Student: The target is a DUF1033 family protein: MYRVVTMYGTDEPWWFFDGWKEDIVSVDEFDDFYKALKYYKKEWFEMAENYKEFTSKSGLQTAFWKNGDEEWCEDCVGYLQRYHSIALLEDWHAIPLEKKRSGYSKKSGELPERFCSMKTEN

The starting nanobody, numbered sequentially along its chain, is: EVQLVESGGGLVKPGGSLRLSCAASGFTISNYVMAWFRQAPGKEREFVSAIDDDGDTKYARSVKGRFTISRDNAKNSLYLQMNSLRAEDTAVYYCAAKGPVRILMGPEYFDYWGQGTLVTVSS

Modelled complex:
């Protein structure tokens, strides 16, 4: 079971502490990895239209944000960035190493060829 | 055989600094989620900081801005630089490791643990 999960909160989609499911906005389920990947790419490009800042990982997890979308943290005595996130999970776990896609590793402001690699078939 | 060995603990005054080290053997730390936990007397073991296999870092809210996690893949070692220490930081500090596929960060999901190093912050 593959899941494309969207989240909104102060933790990036590679940090899963107790209560992390409270940040979930949507879950879409797929029996097939490549159908899940196609859906992940579609959601990714839709979010990229709205949010210029991002970190995308080969593990098919991406955090998007706007600067200034923040939450006050009393323990930190400061603000925490909020993230609009997408993750492709296998049985509520990170995808295994052999399914990682190096062409999906990119940060906002990196060279276009990495971004273009996400547009090709996997 | 997997081993994690912490060092660098000691007694320090409030506002002081310490650097903890964790030497790993029997596995390659760059393929793991590496973390520091701590346990004060009479309290539950709590998350302090982690660095994942991609090199991204996370900090507990109580230490953010004061502590810095790092690793040296060539030395197969994990570090915790602790600055602006407070009495509340007094604890035994543990180095821990888990595979990156399990996403949950609770201590029960970590497979490998060191024996701990004591940090005492006192006037």
């Amino acid at each position: 079971m593959y899941r494309v999960v969207t989240m909104y909160g102060t933790d990036e989609p590679w940090w899963f502490f107790d209560g992390w499911k409270e940040d979930i906005v949507s879950v879409d389920e797929f029996d097939d990895f490549y159908k899940a990947l196609k859906y992940y790419k579609k959601e990714w490009f839709e979010m990229a239209e709205n949010y210029k800042e991002f970190t995308s990982k080969s593990g098919l997890q991406t955090a998007f944000w706007k600067n200034g979308d923040e939450e006050w943290c009393e323990d930190c005595v400061g603000y925490l960035q909020r993230y609009h996130s997408i993750a492709l999970l296998e049985d509520w776990h990170a995808i295994p190493l052999e399914k990682k896609r190096s062409g999906y590793s990119k940060k906002s402001g990196e060279l276009p060829e990495r971004f273009c690699s996400m547009k090709t078939e996997n | 055989e997997v081993q994690l060995v912490e060092s660098g603990g000691g007694l320090v005054k409030p506002g002081g600094s310490l650097r903890l080290s964790c030497a790993a053997s029997g596995f390659t730390i760059s393929n793991y989620v590496m973390a520091w936990f701590r346990q004060a007397p009479g309290k539950e073991r709590e998350f302090v900081s982690a660095i994942d296999d991609d090199g991204d870092t996370k900090y507990a809210r109580s230490v953010k801005g004061r502590f810095t996690i790092s690793r040296d893949n060539a030395k197969n070692s994990l570090y915790l630089q602790m600055n602006s220490l407070r009495a509340e930081d007094t604890a035994v500090y543990y180095c821990a490791a888990k595979g990156p596929v399990r996403i949950l960060m609770g201590p029960e999901y970590f497979d490998y643990w060191g024996q701990g190093t004591l940090v005492t912050v006192s006037s």

Tutor: All structures and binding changes here are computed predictions, not laboratory measurements.

Student: The first candidate puts isoleucine in place of the binder's Asp56 and tyrosine in place of Lys58. Asp56 forms a salt bridge with target Lys57, while Lys58 bridges to target Asp11 and Glu12 and lies against Trp15 and Phe17. Is binding unchanged?

Tutor: No, predicted binding drops sharply, and the starting design remains the parent. No reliable bound arrangement emerges. Losing the charge pairs may explain it, but neither mutation is tested alone.

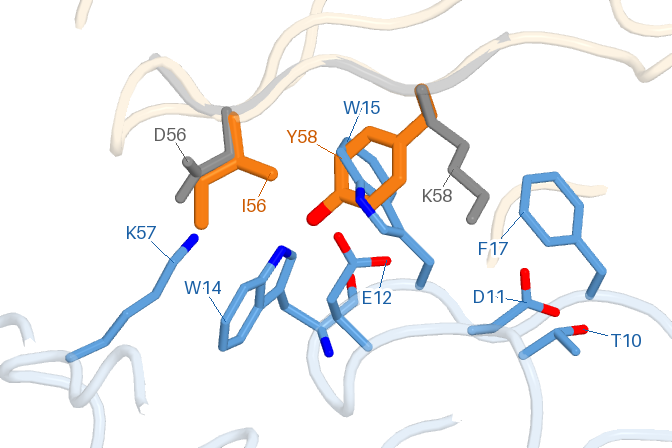
Tyrosine at 58 and isoleucine at 56, overlaid on the parent's pose near target Asp11, Glu12 and Lys57, with old side chains gray, new ones orange and target residues blue. The close-ups each come from a single predicted structure, whose polar contacts are dashed; only those that persist from model to model count as bonds in the text.

Student: What's the verdict on valine in place of Ile51, which grazes target Trp15, with isoleucine in place of the salt-bridging Lys58?

Tutor: Unfavorable: weaker predicted binding. Val51 still grazes Trp15. Ile58 keeps contact with target Trp15 and Phe17 but loses both salt bridges, suggesting that a hydrocarbon does only part of lysine's job.

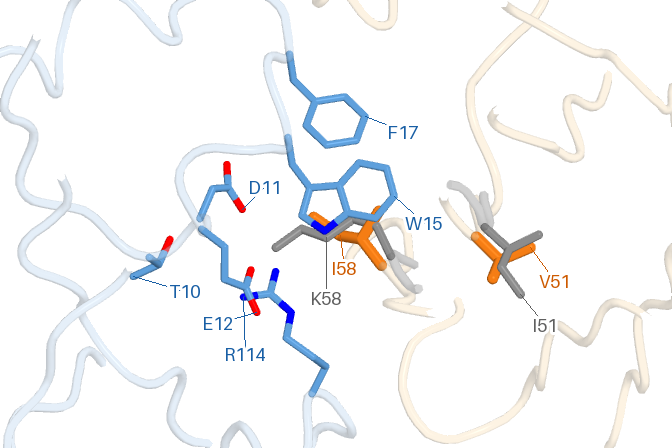
Isoleucine at 58 and valine at 51, with target Asp11, Glu12, Trp15 and Phe17.

Student: Arg102 brushes target His93, and Met105 covers target Trp15, Phe16 and Phe17, with a backbone hydrogen bond to Phe16. Is binding preserved with serine in place of Arg102 and phenylalanine in place of Met105?

Tutor: No, it's predicted to be reduced. Ser102 has no lasting contact, and Phe105 touches the same rings without the hydrogen bond. Binder Val101 also loses its backbone bond to target Ala94, so the loop may sit less well.

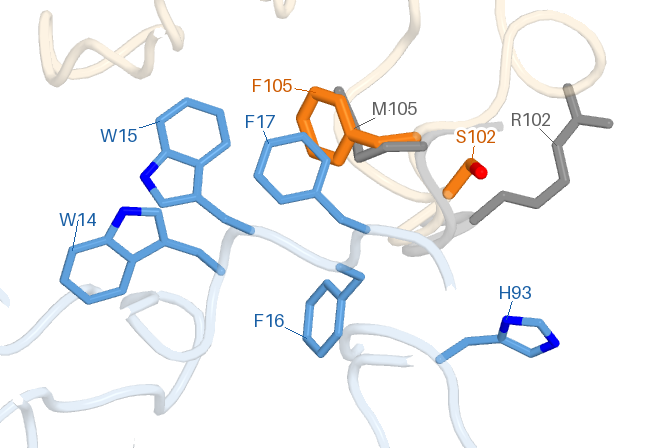
Phenylalanine at 105 and serine at 102, with target Trp15, Phe16, Phe17 and His93.

Student: Take tryptophan in place of Asp54, which pairs with target Lys57, and methionine in place of Lys58, partner to target Asp11 and Glu12. Does this candidate retain, exceed or fall short of the parent's binding?

Tutor: It falls far short in the prediction, with no trustworthy placement on the target. Methionine has roughly lysine's length but no charge, so lost charge pairing is plausible, as is crowding by tryptophan.

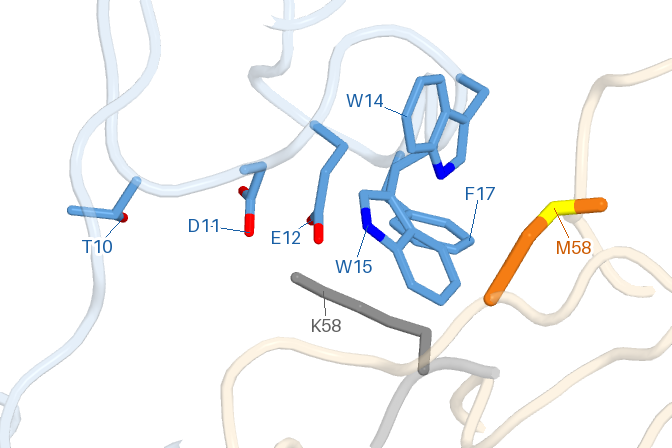
Methionine at 58, with target Asp11, Glu12, Trp15 and Phe17.

Student: Arginine in place of Lys58 keeps the charge facing those acids. Combined with leucine in place of Val101, whose backbone bonds to target Ala94, does it leave binding unchanged?

Tutor: No, modelled binding goes down steeply, and there are no dependable contacts to explain why. Arginine's broader tip might fit poorly, though this pair cannot establish that.

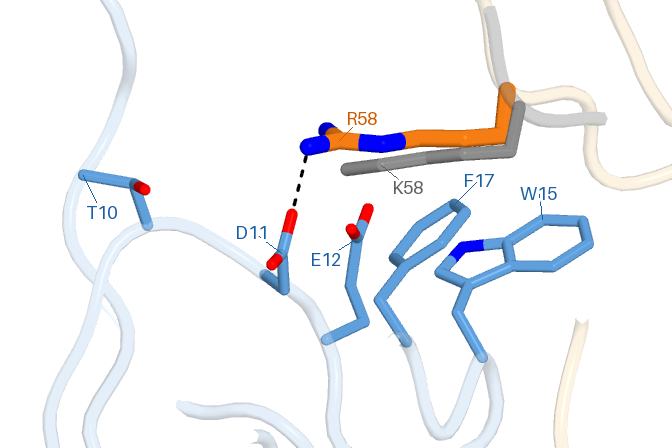
Arginine at 58, with target Asp11, Glu12, Trp15 and Phe17.

Student: What's the verdict on methionine in place of Asp56 and valine in place of Lys58, the partners of target Lys57 and the two acids?

Tutor: Unfavorable: binding is expected to weaken. Met56 meets target Trp14, Val58 touches target Trp15 and Phe17, and contacts appear with target Arg114, Phe115 and Cys116. These apparently cannot make up for the lost salt bridges.

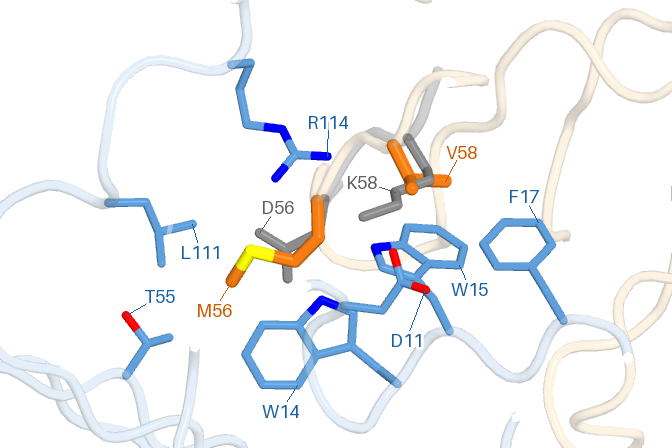
Valine at 58 and methionine at 56, with target Trp14, Trp15, Phe17 and Arg114.

Student: Asp52 rests on target Trp15 and pairs with Lys57, while Leu104 only skims target Phe16 and Trp20. Is binding preserved with glycine in place of Asp52 and tyrosine in place of Leu104?

Tutor: No, computed binding is reduced. Tyr104 leans on target Phe16 and His93, hydrogen-bonding to His93 and the Trp92 backbone. But Gly52 hardly reaches Trp15, its salt bridge is gone, and binder Val101 loses its backbone bond. The losses may outweigh the gains.

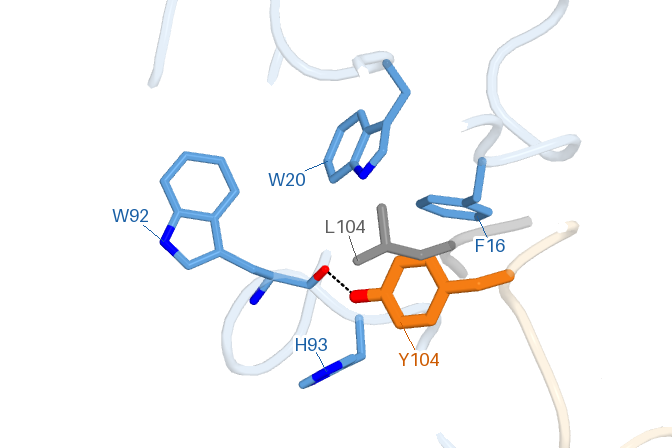
Tyrosine at 104, with target Phe16, Trp20, Trp92 and His93.

Student: With tyrosine in place of that same Asp52, and tyrosine in place of Arg102 at the edge of target His93, does binding match, exceed or fall short of the parent's?

Tutor: It is predicted to fall far short. The complex is too uncertain to read, though a large ring at 52 could crowd target Trp15.

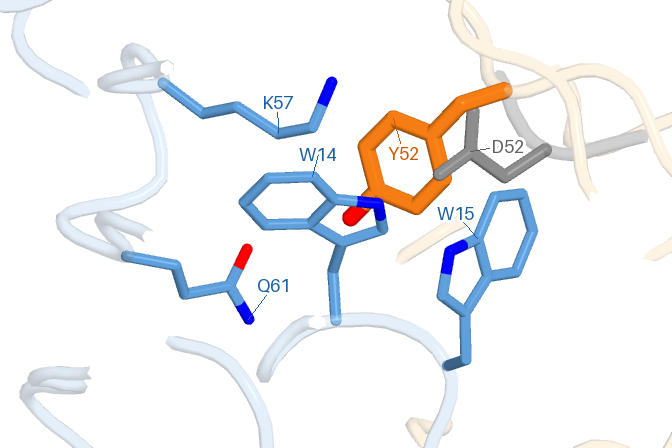
Tyrosine at 52, with target Trp14, Trp15, Lys57 and Gln61.

Student: Next is asparagine in place of Asp52, beside target Trp15 and Lys57, with phenylalanine in place of the loosely engaged Leu104. Is binding unchanged?

Tutor: No, predicted binding goes up, and this becomes the parent. Asn52 stays on Trp15 without the salt bridge, and Phe104 settles against target Phe16, Trp20 and Trp92. Binder Asp53 also loses its bridge to target Lys100, so both bridges seem dispensable. Aromatic packing may supply the gain, though the mutations aren't separated.

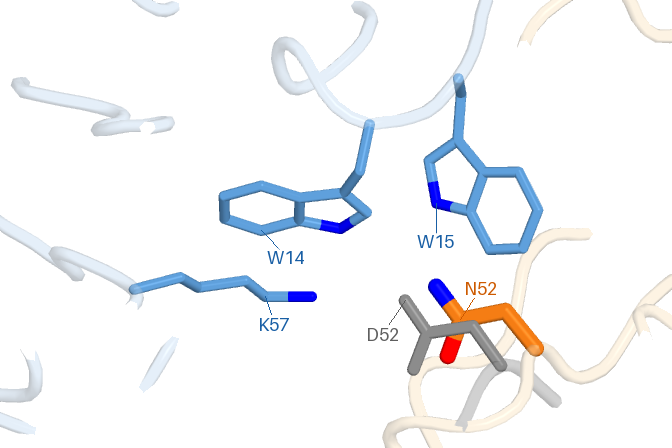
Asparagine at 52, with target Trp14, Trp15 and Lys57.

Student: Val101 now touches target His93 and bonds to Ala94, and Ile103 nestles among target Phe16, Leu89, Trp92, His93 and Ala94. What's the verdict on leucine in place of Val101 and tryptophan in place of Ile103?

Tutor: Unfavorable: much weaker predicted binding. Leu101 makes no stable contact, and Trp103 keeps only His93 and Ala94. Tryptophan is probably too large for that recess and displaces the loop.

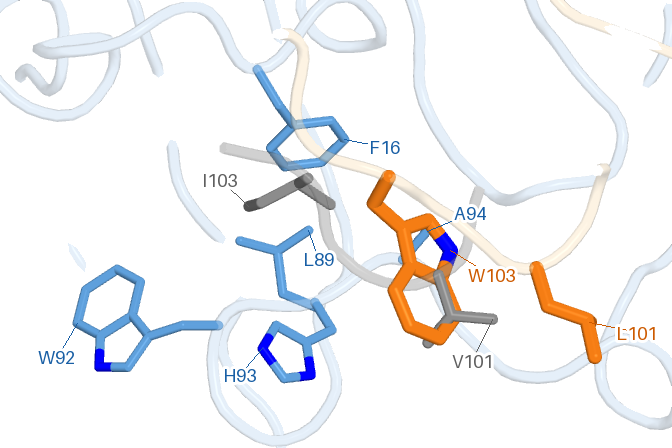
Tryptophan at 103 and leucine at 101, with target Phe16, Leu89, Trp92, His93 and Ala94.

Student: Is binding preserved when leucine in place of that Val101 comes instead with serine in place of Gly106, which has no consistent target contact?

Tutor: Preserved and improved, by prediction, and both carry forward. Leu101 keeps the backbone bond and packs against target Ala94 and Pro96, while Ser106 hydrogen-bonds to target Asp18. Either could help. Since Leu101 is acceptable here, suspicion for its earlier setbacks shifts to its companions, Arg58 and Trp103.

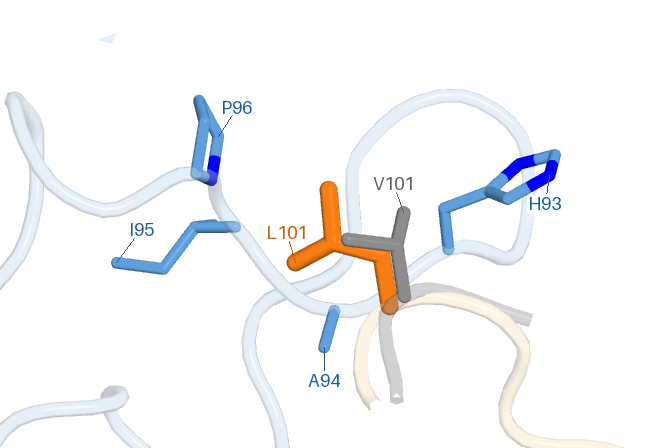
Leucine at 101, with target His93, Ala94, Ile95 and Pro96.

Student: Consider valine in place of Asn52, on target Trp15, and tryptophan in place of Ile103, in the recess by target Leu89 and Trp92. Does that retain, exceed or fall short of the new parent's binding?

Tutor: Modelled binding falls far short. Val52 still touches Trp15, but Trp103 misses Leu89 and Trp92, and binder Leu101 loses its backbone bond. Excess bulk at 103 again seems likely, although valine may contribute.

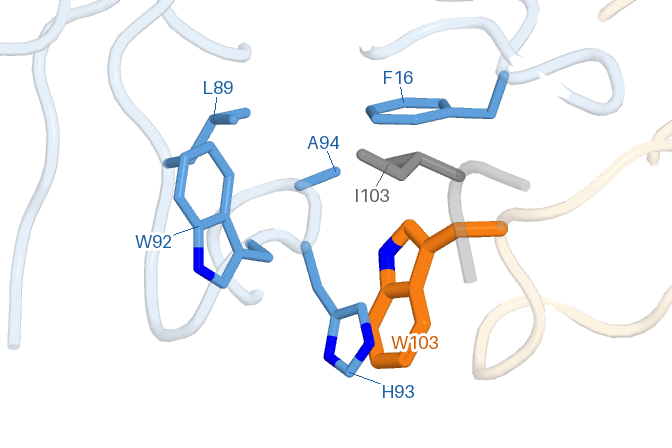
Tryptophan at 103, with target Phe16, Leu89, Trp92, His93 and Ala94.

Student: Asp56 touches target Trp14 and pairs with Lys57, and Leu101 sits against target Ala94 and Pro96. Do glutamate in place of Asp56 and asparagine in place of Leu101 leave binding unchanged?

Tutor: No, computed binding goes down heavily. Glu56 keeps the salt bridge and adds a hydrogen bond to Trp14. Asn101, however, disengages, and binder Ile103 and Phe104 both lose target Trp92. That suggests the loop needs a nonpolar residue at 101.

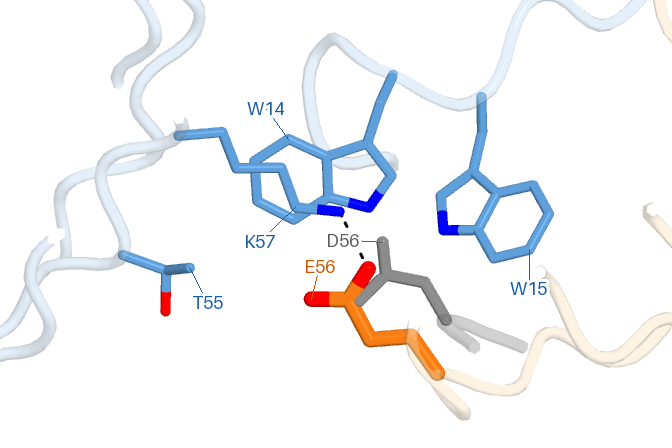
Glutamate at 56, with target Trp14, Trp15, Thr55 and Lys57.

Student: What's the verdict on tyrosine in place of Asn52, against target Trp15, with isoleucine in place of Asp56, against target Trp14 and Lys57?

Tutor: Unfavorable: far weaker expected binding, with no convincing docked structure. Both mutations also appear in earlier poor candidates, so bulk at 52 and lost charge at 56 each remain possible causes.

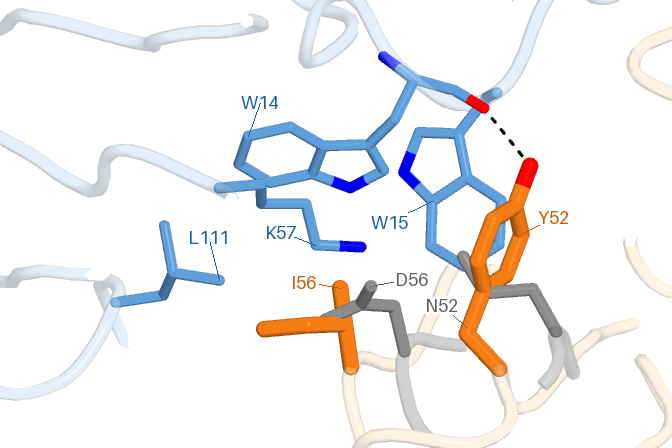
Isoleucine at 56 and tyrosine at 52, with target Trp14, Trp15 and Lys57.

Student: Ala50 touches target Trp15, and Ile103 still occupies its recess. Is binding preserved with valine in place of Ala50 and leucine in place of Ile103?

Tutor: Preserved and improved in the prediction, making this the parent. Val50 stays on Trp15. Leu103 now lies against target Trp14 and Phe16 and gains a backbone hydrogen bond to Phe16, although binder Phe104 loses target Trp92. Leucine branches farther from the backbone, which may permit that bond, but valine could share the credit.

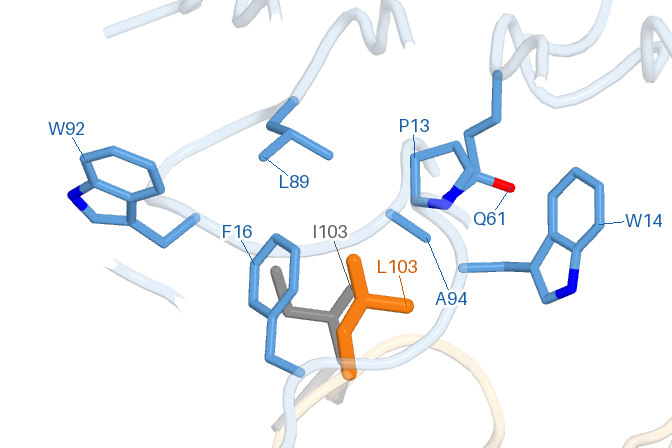
Leucine at 103, with target Trp14, Phe16, Leu89 and Trp92.

Student: Then comes isoleucine in place of that Leu103, with asparagine in place of Phe104, which contacts target Phe16 and Trp20. Does this retain, exceed or fall short of the parent's binding?

Tutor: It falls far short, as modelled. Ile103 touches target Phe16, His93 and Ala94 without the backbone bond, Asn104 trades ring packing for a hydrogen bond to target Asp18, and binder Leu101 loses its hold. Earlier parents tolerate Ile103, so removing the ring probably adds substantially to the damage.

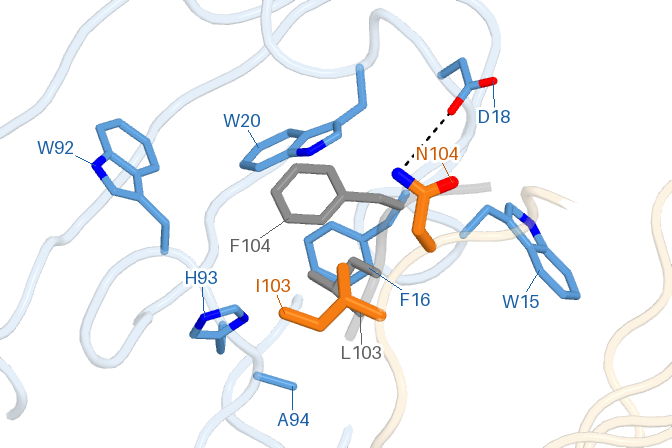
Isoleucine at 103 and asparagine at 104, with target Phe16, Asp18, Trp20, His93 and Ala94.

Student: Which design is best overall?

Tutor: The one carrying Val50, Asn52, Leu101, Leu103, Phe104 and Ser106. It is predicted to bind far better than the start, with a confidently modelled interface. Its sequence is: EVQLVESGGGLVKPGGSLRLSCAASGFTISNYVMAWFRQAPGKEREFVSVINDDGDTKYARSVKGRFTISRDNAKNSLYLQMNSLRAEDTAVYYCAAKGPLRLFMSPEYFDYWGQGTLVTVSS

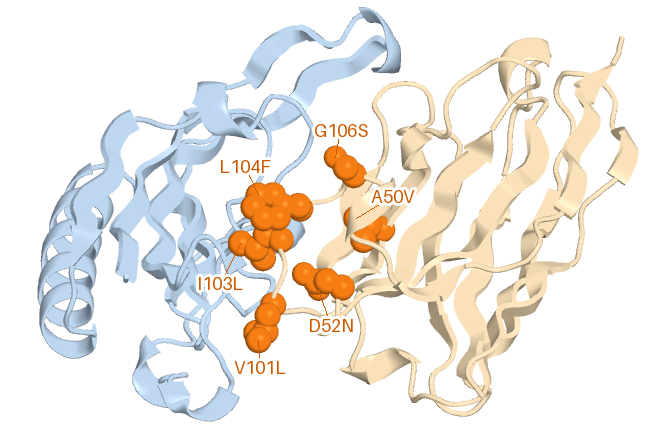
The final complex, with the target pale blue, the binder pale orange and side chains that differ from the start as orange spheres.

Student: So what does this target want from a binder?

Tutor: The predictions favor covering the target's aromatic stretch from Trp14 to Phe17, with charge pairs alongside. In the binder's CDR2 loop, that means compact side chains at 50 and 52, aspartates at 54 and 56 facing target Lys57, and Lys58 reaching target Asp11 and Glu12. Every candidate replacing that lysine fares worse.

In CDR3, they favor leucines at 101 and 103 and methionine at 105, with backbone bonds to target Ala94 and Phe16. Phenylalanine at 104 meets target Phe16 and Trp20, and serine at 106 reaches target Asp18. They argue against large rings at 52 or 103 and asparagine at 101 or 104. Because the mutations all come in pairs, each single-position preference remains an inference.